# Side-chain swaps in a minibinder against a chagasin family inhibitor

The target was the chagasin family peptidase inhibitor I42 from Nocardioides.

Target sequence: MSSTRPRVHVVEDPAAGQVVELSAGSQLELRFRRRFSGGTWQVSGRPGHLVPLVEDSHEITFLVFSGPGEGHEAPLRLVRRRDTQGDPYEVRELRVVCAG

Starting binder sequence: HNHFEKLVEKHVEKVFDGSKRARELMAQFDEAAKNKDYDRIDETYKDLKAESDRLAEQVAKDNPGISLKEAKAKQQEYLVEQMAKIAAAN

Predicted complex (target, then binder):
Amino acid sequence: MSSTRPRVHVVEDPAAGQVVELSAGSQLELRFRRRFSGGTWQVSGRPGHLVPLVEDSHEITFLVFSGPGEGHEAPLRLVRRRDTQGDPYEVRELRVVCAG
Amino acid sequence: HNHFEKLVEKHVEKVFDGSKRARELMAQFDEAAKNKDYDRIDETYKDLKAESDRLAEQVAKDNPGISLKEAKAKQQEYLVEQMAKIAAAN
């Protein structure tokens, strides 16, 4: 076994304004509940310290880097659309804080 | 984990570690991470992803029991492990 194991932090149905604190080198996995059908979530605005690894119909995964400084992180902006060309009908912003 | 999967994983590591292109890109990625140059991190990751996919084509050719899709997934997994080490170090 290698000395480093990937840390995956799972957030189910991220809340608007949610603050997530992670260490650098962690993965952030967003999962979206399917009970209320209609539309898919997409990344509309991505802070630089999050590198997208997977963007699927109900799962979005990032590798997390150290951010630009405490309190200066751009929000992770998620939008929900019924089709890829439509206007979003729901928006959520999260703050991903990486102290390390 | 079965023996075949472990052989493929070692082959994935070998082709990545032996790629001059991957080595050069990882050095650029490391420098970008050190400087918190997020635009360059993003650009370099895109190039690394493309190289990873190219290397996976070779892995799939050399291991007929694995599909190209599976090879790309395993190659991507190794790439992410290397990037995570750099991210954790900075």

All structures and binding effects described here were predicted by computation, and none was measured in a laboratory.

## 1. His11Asn and Lys85Gln

The first round made two swaps in the binder, His11Asn in helix 1 and Lys85Gln in helix 4. Neither original residue had a steady target contact. The variant was expected to be a stronger binder than the start and became the current lead. Neither new residue engaged the target, so the contacts did not explain the gain.

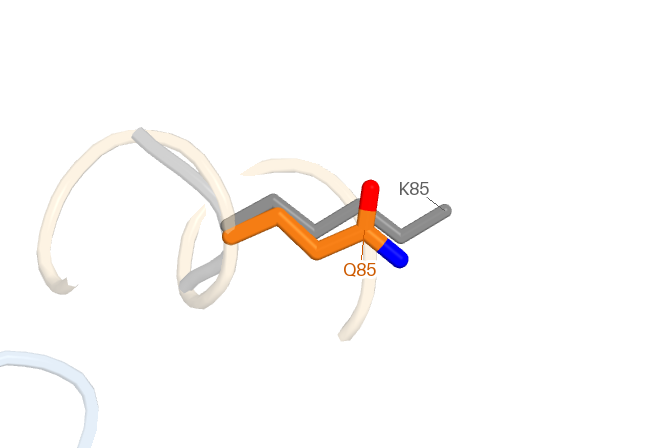
Lys85Gln, with the old side chain gray and the new one orange; target residues, otherwise blue, are too distant to be drawn. Only one of the repeated predictions is pictured each time, with dashes for its possible hydrogen bonds; only those that persist from model to model count as bonds in the text.

## 2. Lys36Asn and Ala87Trp

Lys36Asn changed a loop residue that grazed target Ser66 and Gly67, while Ala87Trp enlarged a helix 4 residue resting against target Phe65. A much weaker binder was predicted, and both swaps were dropped. The variant could not be placed confidently on the target. Tryptophan may have been too bulky beside Phe65, although neither swap was tested alone.

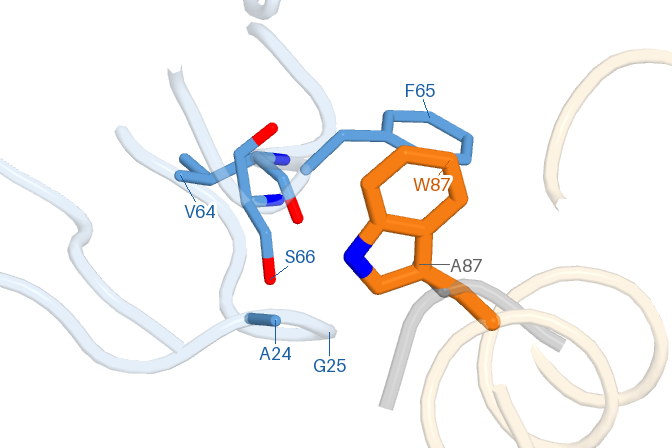
Ala87Trp, laid onto the earlier design's pose, with target Ala24, Gly25, Val64, Phe65 and Ser66.

## 3. Lys46Asp

Lys46Asp reversed a charge in helix 3, at a position with no lasting target contact. This design was expected to bind more strongly and replaced the current lead. Asp46 also stayed clear of the target, but the backbone of binder Asn90 gained a hydrogen bond to target Ser66. The added negative charge might have suited target Arg46 at long range.

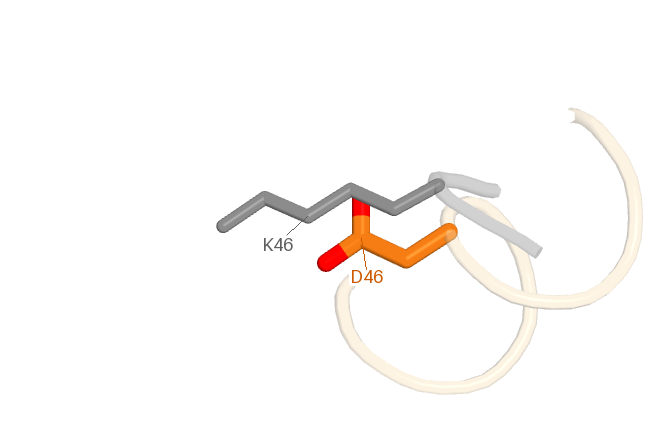
Lys46Asp, with no target residue near enough to be drawn.

## 4. Glu13Ile and Val80Ala

Glu13Ile replaced a helix 1 residue lying against target Met1, and Val80Ala shortened a helix 4 residue packed against target Leu53. The pair was predicted to weaken binding and was discarded. Ile13 had no steady contact, while Ala80 still met Leu53. Alanine probably buried less of that hydrophobic side chain, but either swap could have been responsible.

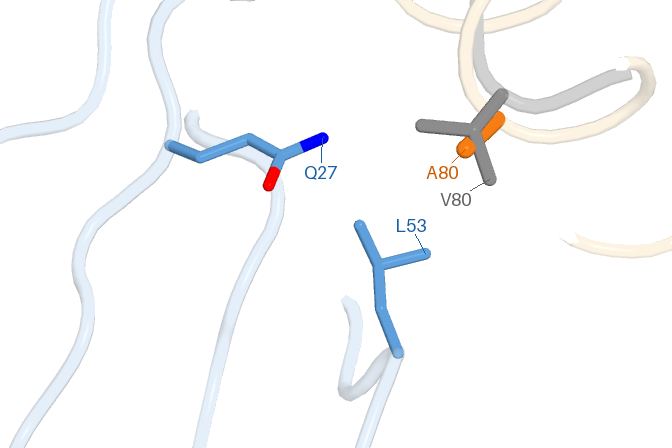
Val80Ala with target Gln27 and Leu53.

## 5. Tyr38Ile and Ala88Asp

Tyr38Ile removed a helix 3 side chain that lay against target Gly48 and His49 and hydrogen-bonded to the target backbone at Ser66. Ala88Asp changed a helix 4 residue that skimmed target Ala24 and Gly25. The result was expected to be a far weaker binder and was rejected. No reliable binding arrangement emerged. Losing the ring, adding a charge at the interface edge, or both could have accounted for this.

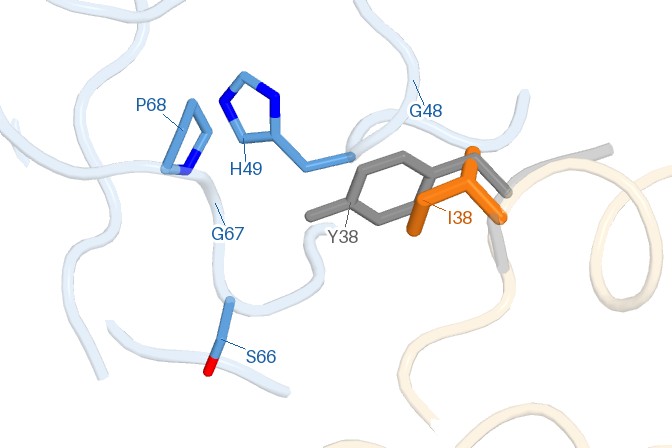
Tyr38Ile with target Gly48, His49, Ser66, Gly67 and Pro68.

## 6. Ala84Gly

Ala84Gly removed a helix 4 methyl group in light contact with target Gly25 and Leu63. Predicted binding weakened, so alanine stayed. Glycine kept the same faint contacts, which left the loss unexplained, although its flexibility may have destabilized the helix.

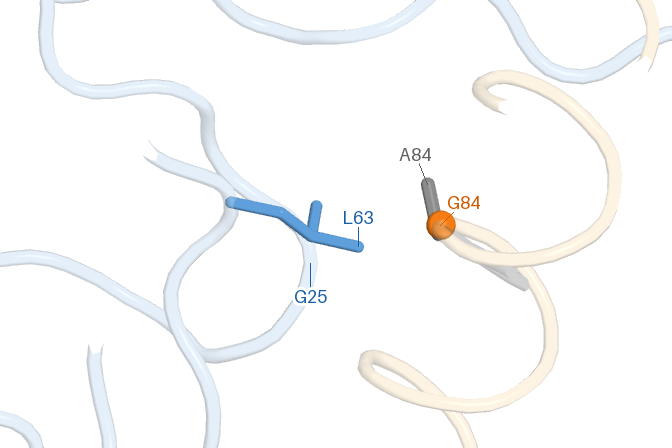
Ala84Gly with target Gly25 and Leu63.

## 7. Phe29Leu and Gln76Phe

Phe29Leu changed a helix 2 residue packed against target Phe65, and Gln76Phe changed a helix 4 residue with no steady contact. The variant was expected to be a stronger binder and became the current lead. Leu29 still met Phe65, and Phe76 brushed target Leu53. Binder Tyr38 also gained packing against target Gly67 and a hydrogen bond to its backbone. The binder may have settled more snugly against that loop, though neither swap could be credited alone.

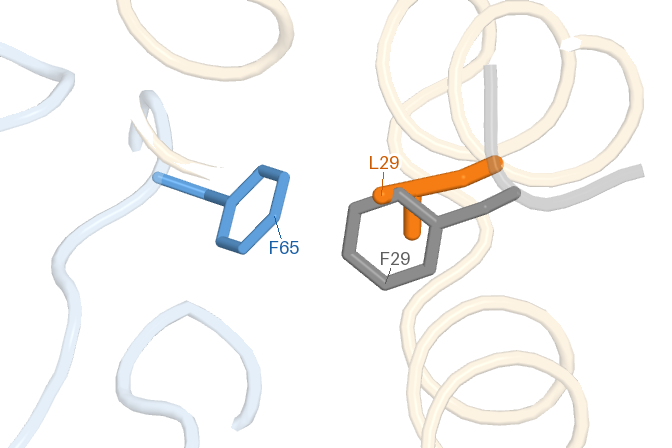
Phe29Leu with target Phe65.

## 8. Ala84Val

Ala84Val enlarged a helix 4 residue that by then rested on target Pro6 and Gly25. Expected binding was about the same, and the current lead stood. Valine lightly touched target Gly25, Gln27 and Leu63, and binder Ala87 gained packing against Leu63. The extra bulk apparently redistributed contacts without net benefit.

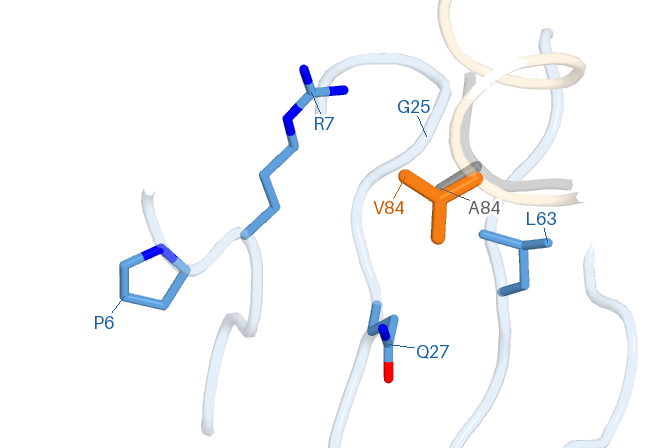
Ala84Val with target Pro6, Arg7, Gly25, Gln27 and Leu63.

## 9. Glu13Ala and Lys36Arg

Glu13Ala altered a helix 1 residue that no longer held a target contact. Lys36Arg replaced the loop lysine, which lay against target Gly67 and hydrogen-bonded to its backbone. A comparable binder was predicted, and neither swap was kept. Ala13 made no steady contact, and Arg36 shifted onto target Ser66, suggesting that the lysine's hydrogen bond was dispensable.

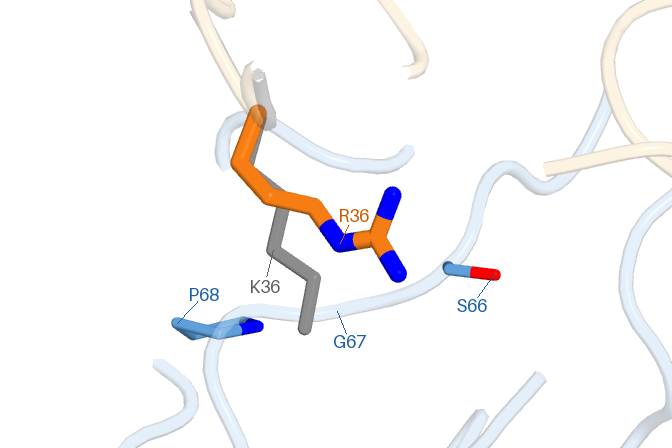
Lys36Arg with target Ser66, Gly67 and Pro68.

## 10. Tyr38Thr

Tyr38Thr replaced the helix 3 tyrosine, which spanned target Gly48, His49, Gly67 and Pro68 and hydrogen-bonded to the target backbone at Ser66 and Gly67. The variant was expected to be a weaker binder and was set aside. Threonine reached only Gly48, and binder Lys36 lost its packing against Gly67. Despite its hydroxyl, threonine seemed too short to bridge the two target loops.

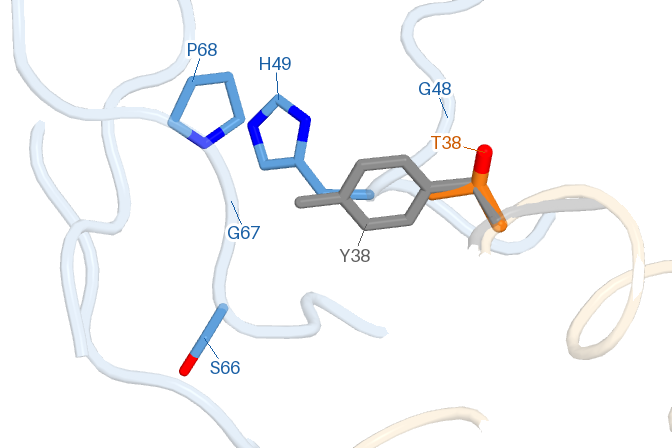
Tyr38Thr with target Gly48, His49, Ser66, Gly67 and Pro68.

## 11. Glu77Asp and Glu81Lys

In helix 4, Glu77Asp shortened a residue without steady contacts, and Glu81Lys reversed the charge of one lying against target Pro6. Predicted binding hardly moved, and both glutamates were retained. Neither new residue engaged the target, so the contact from Glu81 probably contributed little.

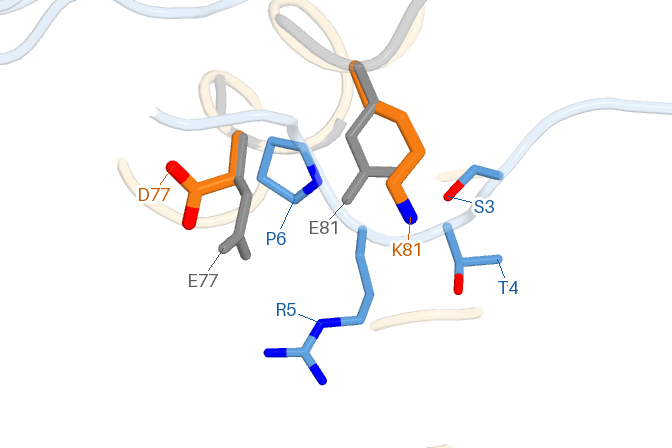
Glu81Lys and Glu77Asp with target Ser3, Thr4, Arg5 and Pro6.

## 12. Glu9Asp and Asp42Leu

Glu9Asp changed a helix 1 residue outside the interface, while Asp42Leu removed a salt bridge from helix 3 to target Arg46. The design was expected to bind about as well as the current lead and was not adopted. Asp9 stayed out of contact, Leu42 packed against target Pro52, and binder Glu77 formed a salt bridge with target Arg5. These additions may have offset the lost charge pair.

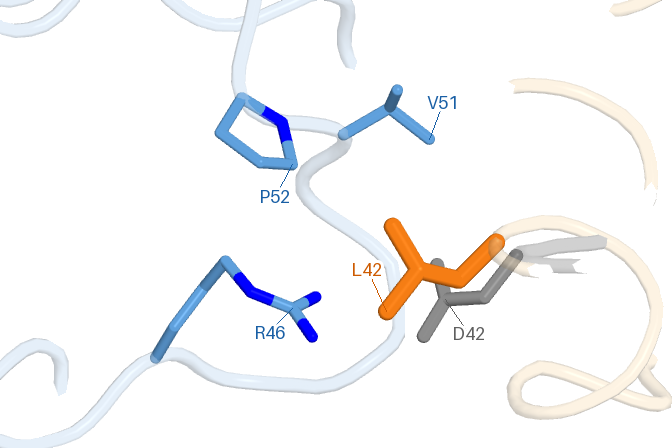
Asp42Leu with target Arg46, Val51 and Pro52.

## 13. Leu29Ile

Leu29Ile moved the branch point of the helix 2 side chain touching target Phe65. No real change in binding was predicted, and leucine stayed. Ile29 lost that contact and binder Lys36 lost its packing against target Gly67, but binder Met83 reached Phe65, perhaps compensating.

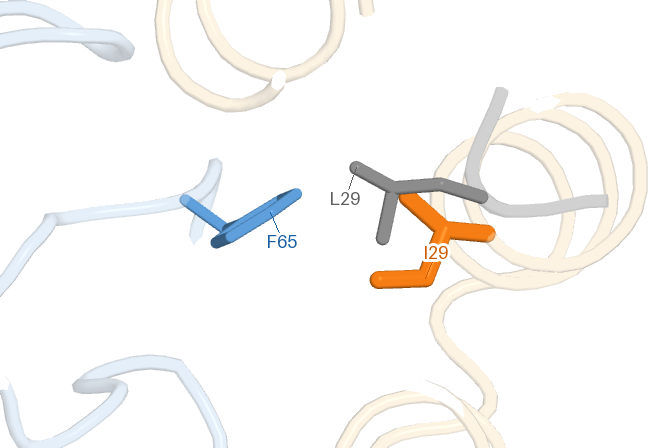
Leu29Ile with target Phe65.

## 14. Glu13Leu and Gln85Leu

This round combined Glu13Leu, at a noncontacting helix 1 position, with Gln85Leu, where helix 4 grazed target Ser2. The variant was expected to be an equivalent binder and was not carried forward. Neither leucine found a steady target partner, which probably left the added hydrophobic surface unused.

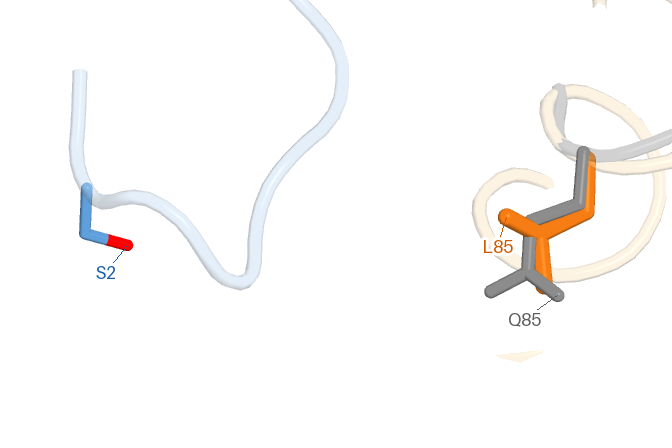
Gln85Leu with target Ser2.

## 15. Ala33Glu and Tyr78Trp

Ala33Glu put a charge where helix 2 packed against target Phe65, and Tyr78Trp enlarged a helix 4 residue that skimmed target Met1. The prediction was for a weaker binder, so both were dropped. Glu33 kept the Phe65 contact and added hydrogen bonds to target Ser66, while Trp78 had no steady contact. Binder Ala87 gained packing against target Ala24, but binder Lys36 lost its packing against target Gly67 and binder Asn90 its bond to Ser66. Partly burying a carboxylate may have cost more than the new bonds returned, though the swaps were not separated.

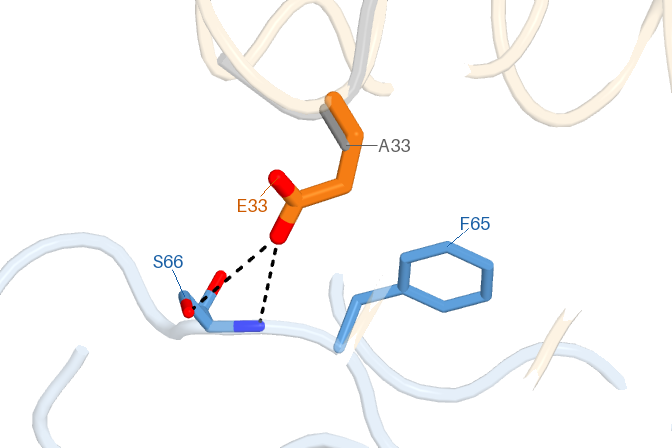
Ala33Glu with target Phe65 and Ser66.

## 16. Asp42Leu

Asp42Leu, this time alone, replaced the helix 3 aspartate paired with target Arg46. Expected binding was essentially unchanged, and the current lead remained. Leucine lay against target Arg46 and Pro52, suggesting that nonpolar packing could substitute for the salt bridge.

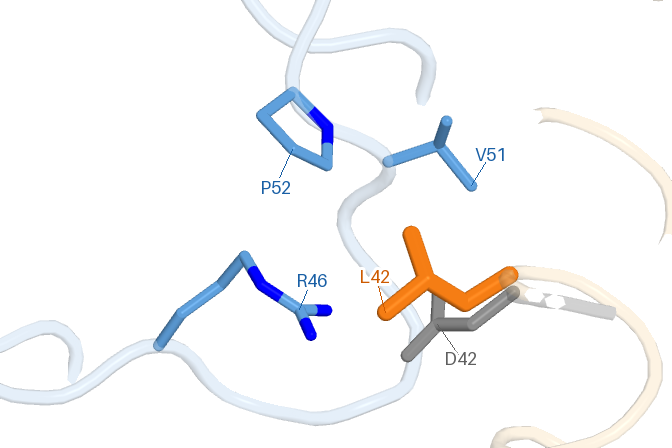
Asp42Leu with target Arg46, Val51 and Pro52.

## 17. Leu29Arg

Leu29Arg introduced a long, charged side chain where helix 2 met target Phe65. This variant was expected to be a much weaker binder and was discarded. Arg29 had no steady contact, binder Lys36 lost both interactions with target Gly67, and binder Ala84 no longer packed against target Gly25. Isoleucine had given up the Phe65 contact without penalty, so arginine's charge or length was the likelier cause.

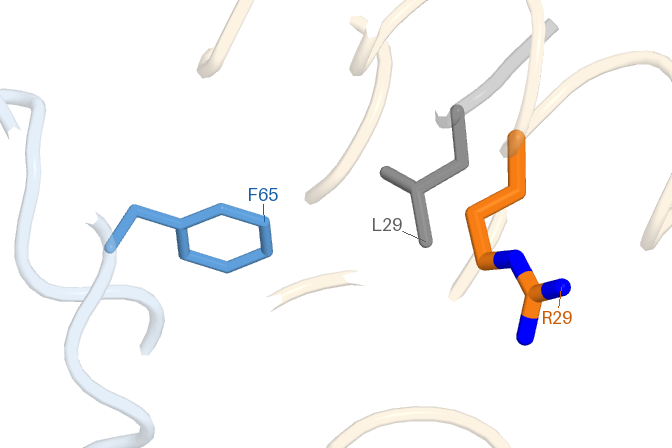
Leu29Arg with target Phe65.

## 18. Gln82Leu and Gln85Leu

Gln82Leu and Gln85Leu replaced two helix 4 glutamines, the first without steady contacts and the second just reaching target Ser2. A similar binder was predicted, and neither swap was kept. Leu82 packed against target Met1, and Leu85 brushed it. That end of the target chain was probably too mobile to reward extra contact.

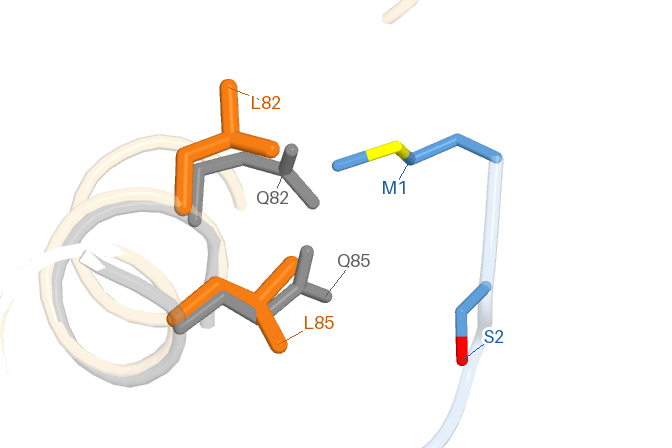
Gln85Leu and Gln82Leu with target Met1 and Ser2.

## The final design and what the predictions favored

The best design came from round 7 and carried His11Asn, Phe29Leu, Lys46Asp, Gln76Phe and Lys85Gln. It was expected to be a much stronger binder than the start.

Final binder sequence: HNHFEKLVEKNVEKVFDGSKRARELMAQLDEAAKNKDYDRIDETYDDLKAESDRLAEQVAKDNPGISLKEAKAKQFEYLVEQMAQIAAAN

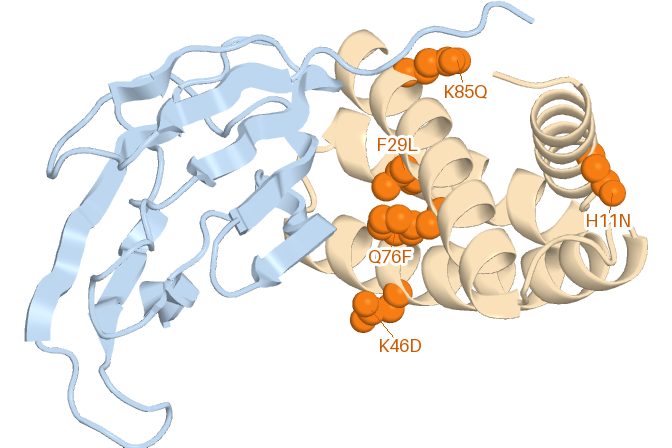
The final complex, with the target pale blue, the binder pale orange and side chains that differ from the start as orange spheres.

The predictions favored a nonpolar cradle for target Phe65, formed by binder Leu29, Ala33, Ile41 and Ala87. They also favored tyrosine at binder position 38, whose ring and hydroxyl bridged the target loops carrying His49 and Ser66. Binder Tyr45, Val80 and Met83 covered target strand residues Val51, Leu53 and Leu63, respectively, although binder positions 41, 45 and 83 were never varied. Elsewhere in the binder, position 84 accepted alanine or valine, 42 aspartate or leucine, and 36 lysine or arginine. Aspartate was preferred to lysine at 46 even without direct contact.

The predictions argued against arginine at binder position 29, threonine at 38 and glycine at 84. Paired swaps cast less certain doubt on a charge at 33 or 88, isoleucine at 38, a smaller residue at 80 and a bulky one at 87. Extra hydrophobic residues near the target's N-terminus brought no predicted benefit.